User: A helical phenylalanine sits beside strands and charged side chains at a site on my target, a bacterial DUF5615 domain-containing protein.

Target: MRILTNENIPTAAVEALRSAGHDVVAVGAVARGSSDKMVLQLAVQENRLLLTFDKDFGELAFGDLHATAGVILLRISARSPSAVADMVVRAIARRDDWGGHFSVIDDTQTRMTALPKRG

Starting minibinder: PPERRRALFRRAFRRFMDNWEDMEDEYERRAARRRRAPPPPPPPPPPPPPPPPLDEDDYQYLFDELFEDFERMLDALEEEEEREERRRRRRS

Modelled complex:
């Protein structure tokens, strides 16, 4: 998968996703300090699935931009970087239909809904 | 029009987020009440018993219902936009 992580995703999770064969861009490495809107625009421009803990990306994806590659919001109780990494790698590997969806991954399940079609 | 469509979908997401935040606040209030030591019995009649604290399964069930309501709102918006588009085409 082509993935963009925002600043709040631990480096361990970025590295684990790369080791699983994903093409990951971490905003902290390429666009540190960018606004949420700029981060989502970059994900759309590069056709990357956005992975984040930040609920505000949902508002942007539904309101301002069509995030055609998809947005994953993490709602997990894990706090250590290695626990986040394990959870994220397993959760992302379970499906291949993340594109075009707003998804919530929690400790027990994934909930998905289609993002609005372009106007 | 695309701006109207985006505003309607943004409003639906905002309502979902407001409802989610309300659910989380109630969960935290119930968790905080569990941690308090009970006070001595008051002289007035006892308050109604508090609802049971939300456990992990209750939280997950409520979130699933909240998310399903959000999905229904999105579906309704899509259906209404399709009907409006058909009306505009017939008038044009």
């Amino acid at each position: 998968m082509r993935i963009l992580t925002n600043e709040n995703i631990p480096t361990a999770a970025v590295e684990a996703l790369r080791s699983a064969g994903h093409d990951v861009v971490a905003v902290g490495a390429v666009a540190r300090g960018s606004s949420d809107k700029m981060v989502l625009q970059l994900a759309v421009q590069e056709n990357r699935l956005l992975l984040t803990f930040d609920k505000d990306f949902g508002e942007l994806a539904f309101g301002d931009l069509h995030a055609t590659a998809g947005v994953i919001l993490l709602r997990i109780s894990a706090r250590s970087p290695s626990a986040v990494a394990d959870m994220v790698v397993r959760a992302i590997a379970r499906r291949d239909d993340w594109g075009g969806h707003f998804s919530v991954i929690d400790d027990t399940q994934t909930r998905m809904t289609a993002l609005p079609k372009r106007g | 029009p695309p701006e109207r469509r985006r505003a309607l979908f943004r409003r639906a997401f905002r309502r979902f987020m407001d409802n989610w935040e309300d659910m989380e606040d109630e969960y935290e209030r119930r968790a905080a009440r569990r941690r308090r030591a009970p006070p001595p019995p008051p002289p007035p009649p006892p308050p109604p018993p508090p609802p049971p604290p939300l456990d992990e399964d209750d939280y997950q069930y409520l979130f699933d219902e909240l998310f399903e309501d959000f999905e229904r709102m999105l579906d309704a918006l899509e259906e209404e936009e399709e009907r409006e588009e058909r009306r505009r085409r017939r008038r044009s």

How do they meet?

Advisor: Two binder helices cover the site. The binder's Phe13, on helix 1, and its Phe70 and Leu74, on helix 2, gather around that phenylalanine, target Phe62. Salt bridges reach target Lys55, Glu59 and Arg111. All structures and binding effects here are computed, not measured, and may be mistaken. Each mutant is compared with the parent, the best design so far.

User: What does E68I do on helix 2?

Advisor: It makes a poorer predicted binder. The parent's Glu68 forms a salt bridge with target Arg111, which uncharged isoleucine cannot do. That may explain the loss, though the mutant has no reliable placement on the target.

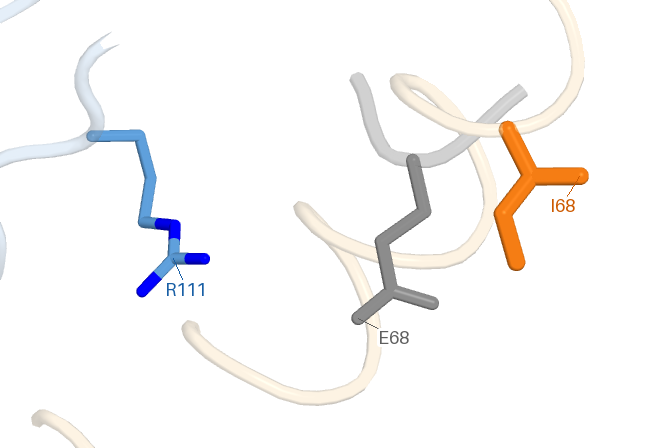
E68I beside target Arg111, with the old side chain gray, the new one orange and the target blue. Each close-up shows one of several predicted models, with close polar atoms joined by dashes; the text follows the consensus of the predictions, so the two can differ.

User: What about R5I with W20L, both on helix 1?

Advisor: The pair is a predicted loss. Binder Arg5 lies against target Pro116 and Lys117, hydrogen-bonding to the latter's backbone, while binder Trp20 covers target Lys55, Leu73 and Arg75. Isoleucine cannot donate that bond, and leucine offers less surface. The new pose is uncertain, and either mutation could be responsible.

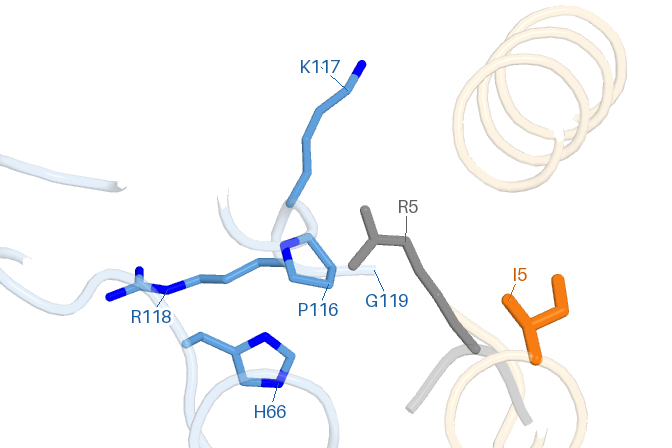
R5I near target Pro116, Lys117 and Arg118.

User: And P2A with E24K, on the same helix?

Advisor: This mutant is a poorer predicted binder. The parent's Pro2 has no consistent target contact, but its Glu24 pairs with target Lys55. Reversing that charge plausibly brings repulsion, although the mutations are not separated and the resulting complex is unclear.

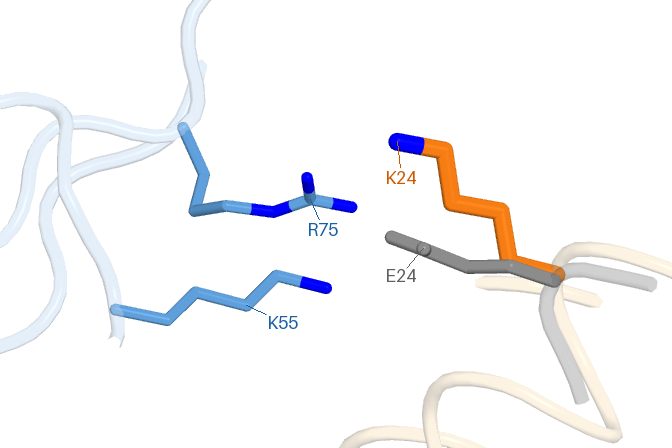
E24K overlaid on the parent's pose, with target Lys55 and Arg75.

User: How does F67E fare?

Advisor: It brings a predicted loss. On binder helix 2, Phe67 rests across target Phe102, Val104, Arg111, Met112 and Thr113, all in strands. Glutamate puts a charge where a nonpolar ring fits, probably sacrificing packing, but its own contacts cannot be assigned.

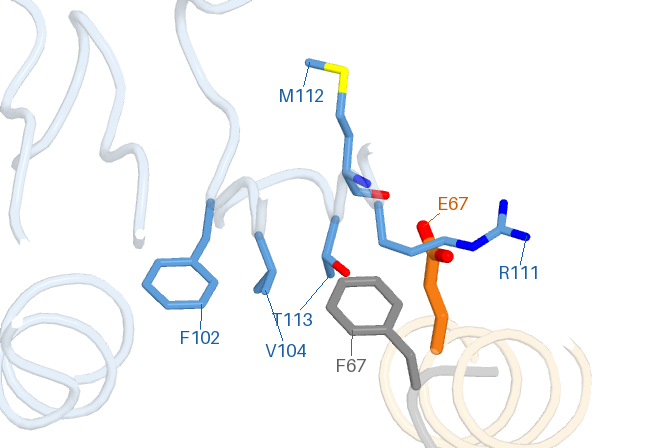
F67E among target Phe102, Val104, Arg111, Met112 and Thr113.

User: What if E68A comes with E71W?

Advisor: The result is a poorer predicted binder, with no dependable pose. Alanine removes the salt bridge from binder Glu68 to target Arg111, and tryptophan adds bulk where binder Glu71 touches target Thr113. Both helix 2 changes could contribute.

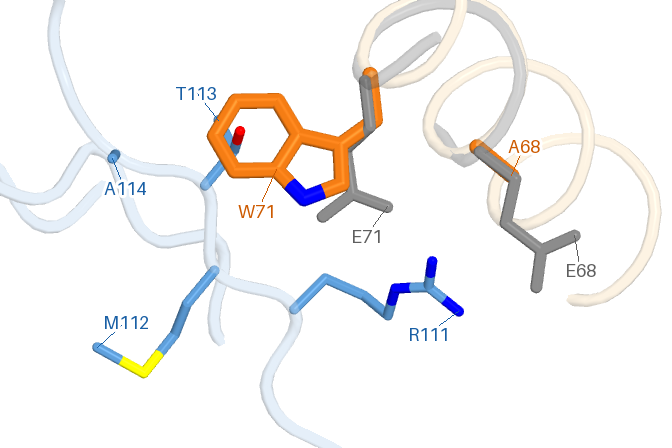
E68A and E71W overlaid on the parent's pose, near target Arg111 and Thr113.

User: What happens with F9V and Q60V?

Advisor: Together they give a predicted loss. Phe9 on binder helix 1 leans on target Pro116, and Gln60 on binder helix 2 hydrogen-bonds to target Asp106. Valine has neither the ring's reach nor the amide's polarity, and it favors helices less. Without a trustworthy pose, these explanations remain open.

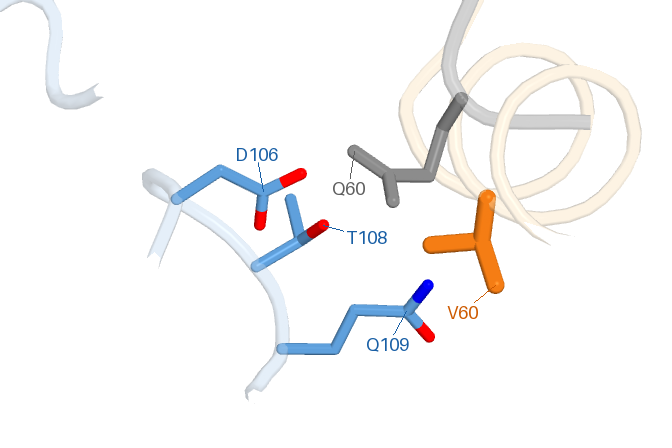
Q60V with target Asp106, Thr108 and Gln109.

User: How about F67V?

Advisor: It too is a poorer predicted binder, so the starting design remains the parent. Valine is nonpolar, but probably too short to span the target strands from Phe102 to Thr113. Its placement is unresolved, yet the glutamate and valine results together suggest that binder position 67 needs size as well as hydrophobicity.

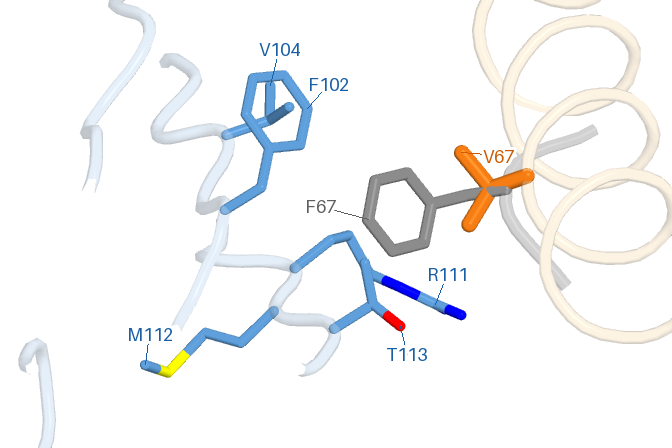
F67V overlaid on the parent's pose, facing target Phe102, Val104 and Thr113.

User: And E71F alone?

Advisor: That is a predicted loss, with the binder's position left in doubt. The parent's Glu71 lies against target Thr113. A rigid ring may fit there less well than a flexible polar chain, which would also agree with the mutant carrying E71W.

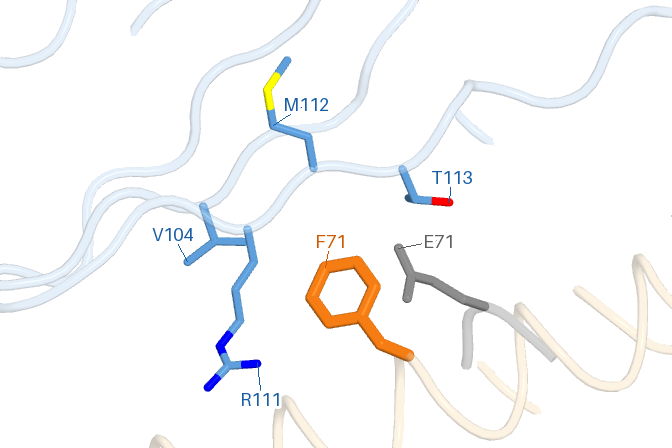
E71F near target Arg111, Met112 and Thr113.

User: What does F63I do on helix 2?

Advisor: It gives a better predicted binder and becomes the parent. Binder Phe63 contacts target Val104, whereas Ile63 sits against target Arg111. Elsewhere, binder Trp20 trades target Lys55 for Val104, binder Glu21 forms a salt bridge with that lysine, and binder Phe9 reaches target Phe62. Binder Arg5 loses its packing against target Pro116 and Lys117. The smaller side chain may let both helices settle differently.

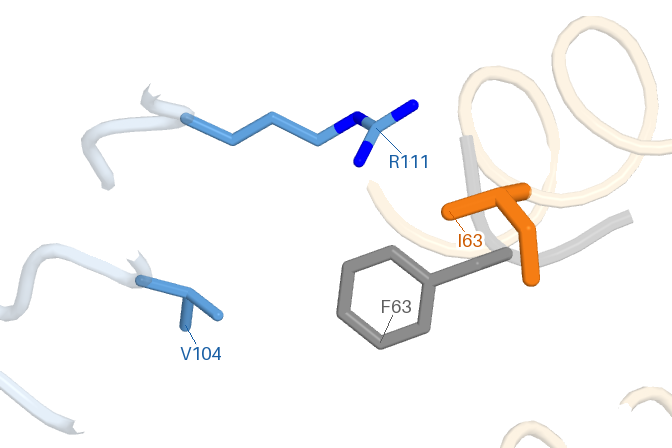
F63I with target Val104 and Arg111.

User: What about L74F, further along that helix?

Advisor: The predicted loss is large. Binder Leu74 nestles against target Phe62, and with phenylalanine no convincing complex emerges. Both side chains are hydrophobic, so shape is the likely problem: the wider ring may crowd this spot.

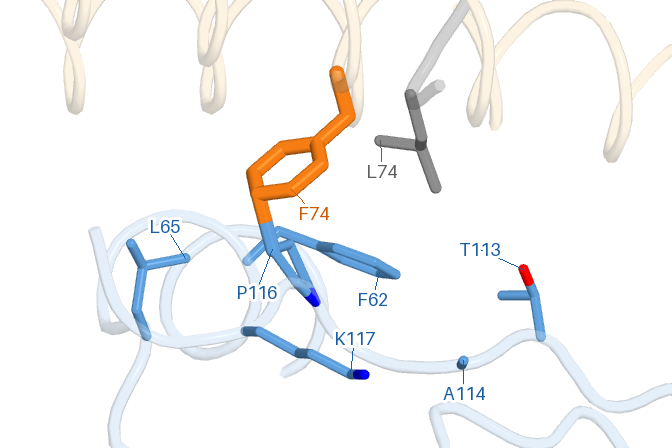
L74F near target Phe62, Leu65 and Thr113.

User: How do R6N and F13Y fare on helix 1?

Advisor: They bring a predicted gain, and both carry forward. Binder Arg6 touches target Gly63 and Asp64, while Asn6 keeps the glycine contact and hydrogen-bonds to its backbone. Binder Tyr13 preserves the ring's packing against target Gly58, Glu59, Phe62 and Phe102, adding a hydrogen bond to the target's Lys55 backbone. Either new bond could help, so neither mutation gets sole credit.

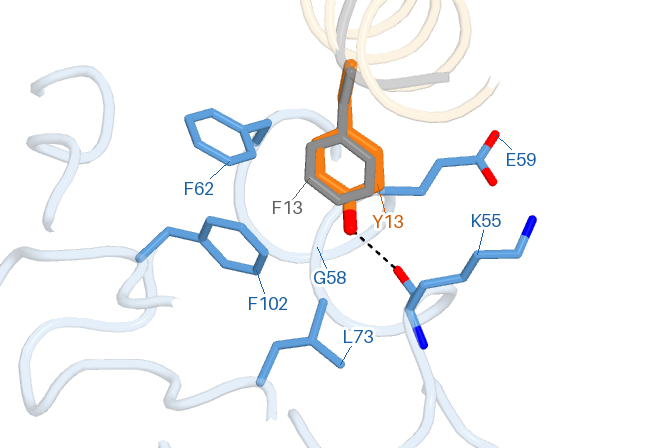
F13Y among target Lys55, Gly58, Glu59, Phe62 and Phe102.

User: And E56W with E71K, on helix 2?

Advisor: This is a better predicted binder and the new parent. Binder Glu56 has no lasting target contact, but Trp56 reaches Thr108 in a target loop. Binder Lys71 stays against target Thr113, without the hydrogen bond that glutamate makes in the parent. Binder Met17 gains target Leu73, and binder Glu21 pairs with target Arg75. Meanwhile, binder Phe67 exchanges target Val104 for Met112, and binder Phe70 leaves target Thr113. The added loop contact may help, but its share is not isolated.

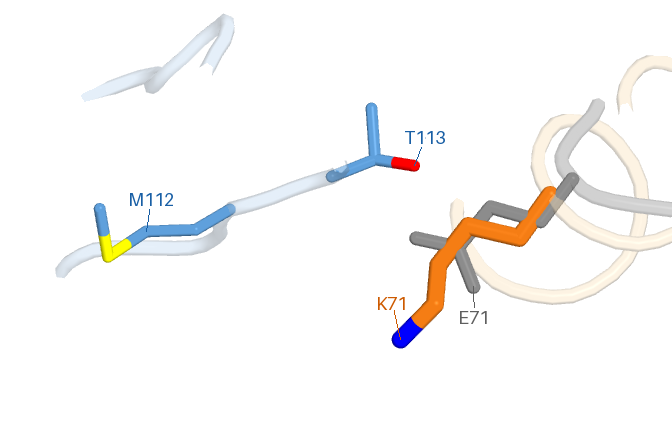
E71K beside target Met112 and Thr113.

User: What comes of R5D with F70S?

Advisor: A far poorer predicted binder results, and its pose is unreliable. Aspartate cannot replace arginine as a hydrogen-bond donor to the target's Lys117 backbone, and serine removes the binder ring that rests on target Phe62. Either change, or both, could account for the drop.

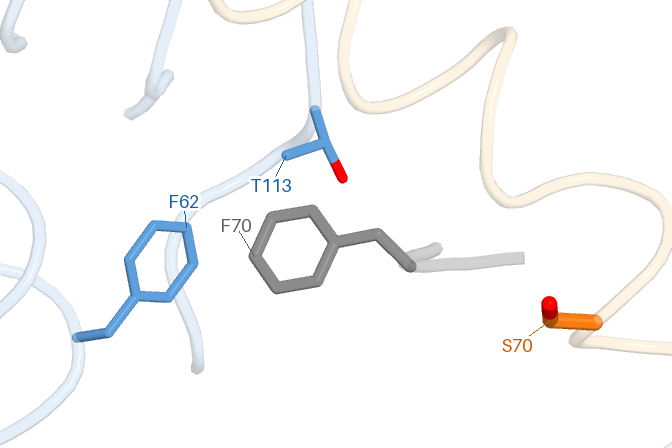
F70S overlaid on the parent's pose, with target Phe62 and Thr113.

User: How does W20V compare?

Advisor: It is a predicted loss. Binder Trp20 now spans target Arg75, Val104 and Arg111, whereas valine only grazes Arg75. Binder Met17 picks up that arginine, but the salt bridges from binder Glu21 to target Arg75 and from binder Arg10 to target Asp64 disappear. The broad indole seems to cover a surface that valine cannot.

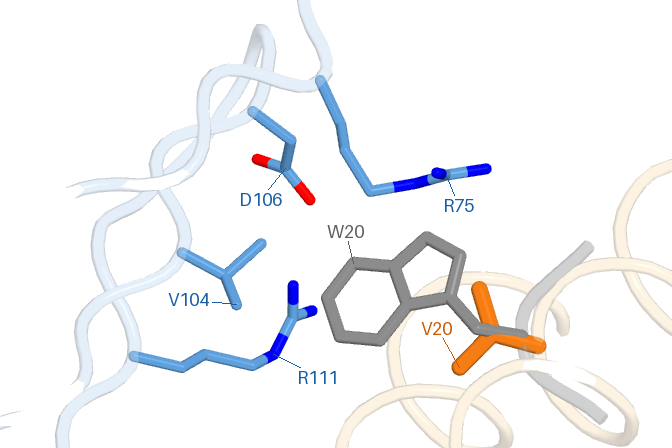
W20V with target Arg75, Val104, Asp106 and Arg111.

User: What about I63L?

Advisor: It yields a predicted gain and is kept. Binder Ile63 presses against target Arg111, while Leu63 only brushes that residue and target Asp106. Binder Phe70 also gains contact with target Phe102. The local contacts do not explain the improvement, though leucine's greater preference for helices might contribute.

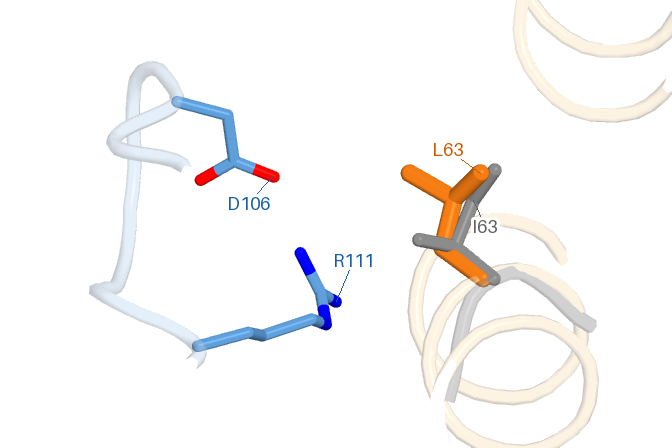
I63L near target Asp106 and Arg111.

User: And W20Q with L74F?

Advisor: They cause a large predicted loss, leaving no credible pose. Glutamine gives up the binder's indole over target Arg75, Val104 and Arg111, and phenylalanine replaces its leucine beside target Phe62. L74F alone is a large predicted loss in an earlier parent, so this says little about W20Q itself.

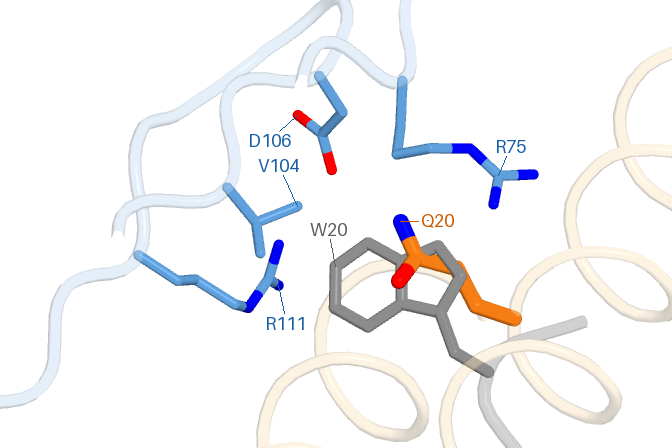
W20Q facing target Arg75, Val104 and Arg111.

User: Which design is best overall, and what does this target want?

Advisor: The best carries R6N, F13Y, E56W, F63L and E71K, and is a far better predicted binder than the start, with a confidently modelled interface.

Its sequence: PPERRNALFRRAYRRFMDNWEDMEDEYERRAARRRRAPPPPPPPPPPPPPPPPLDWDDYQYLLDELFEDFKRMLDALEEEEEREERRRRRRS

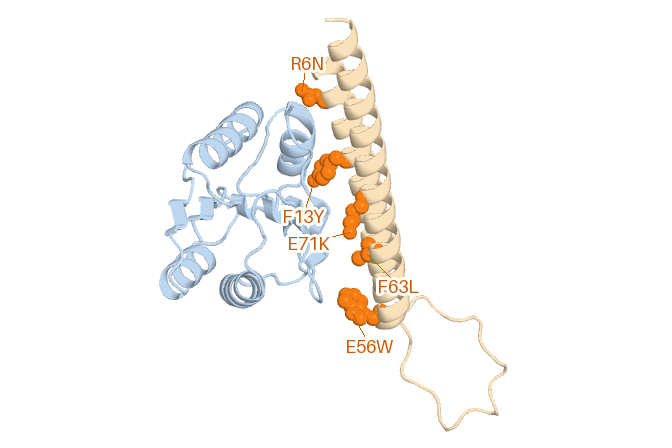
The whole final complex, with the target pale blue, the binder pale orange and side chains that differ from the start as orange spheres.

The predictions favor a hydrophobic cluster around target Phe62, built from binder Phe9, Tyr13, Phe70 and Leu74. Over the target's strands, they favor large aromatics at binder positions 20 and 67, with leucine preferred to isoleucine or phenylalanine at 63.

Around that core, the favored design hydrogen-bonds to the target backbone through Arg5, Asn6 and Tyr13. Its Arg10 and Arg14 meet target Asp64 and Glu59, while its Glu21, Glu24 and Asp64 complement the target's Lys55, Arg75 and Arg111. Binder Trp56 and Lys71, against target Thr108 and Thr113, are supported only as a pair, as are Asn6 and Tyr13.

The predictions argue against shrinking binder Trp20 or Phe67, putting an acid at 67, replacing Glu68 with isoleucine, or placing phenylalanine at 71 and especially at 74.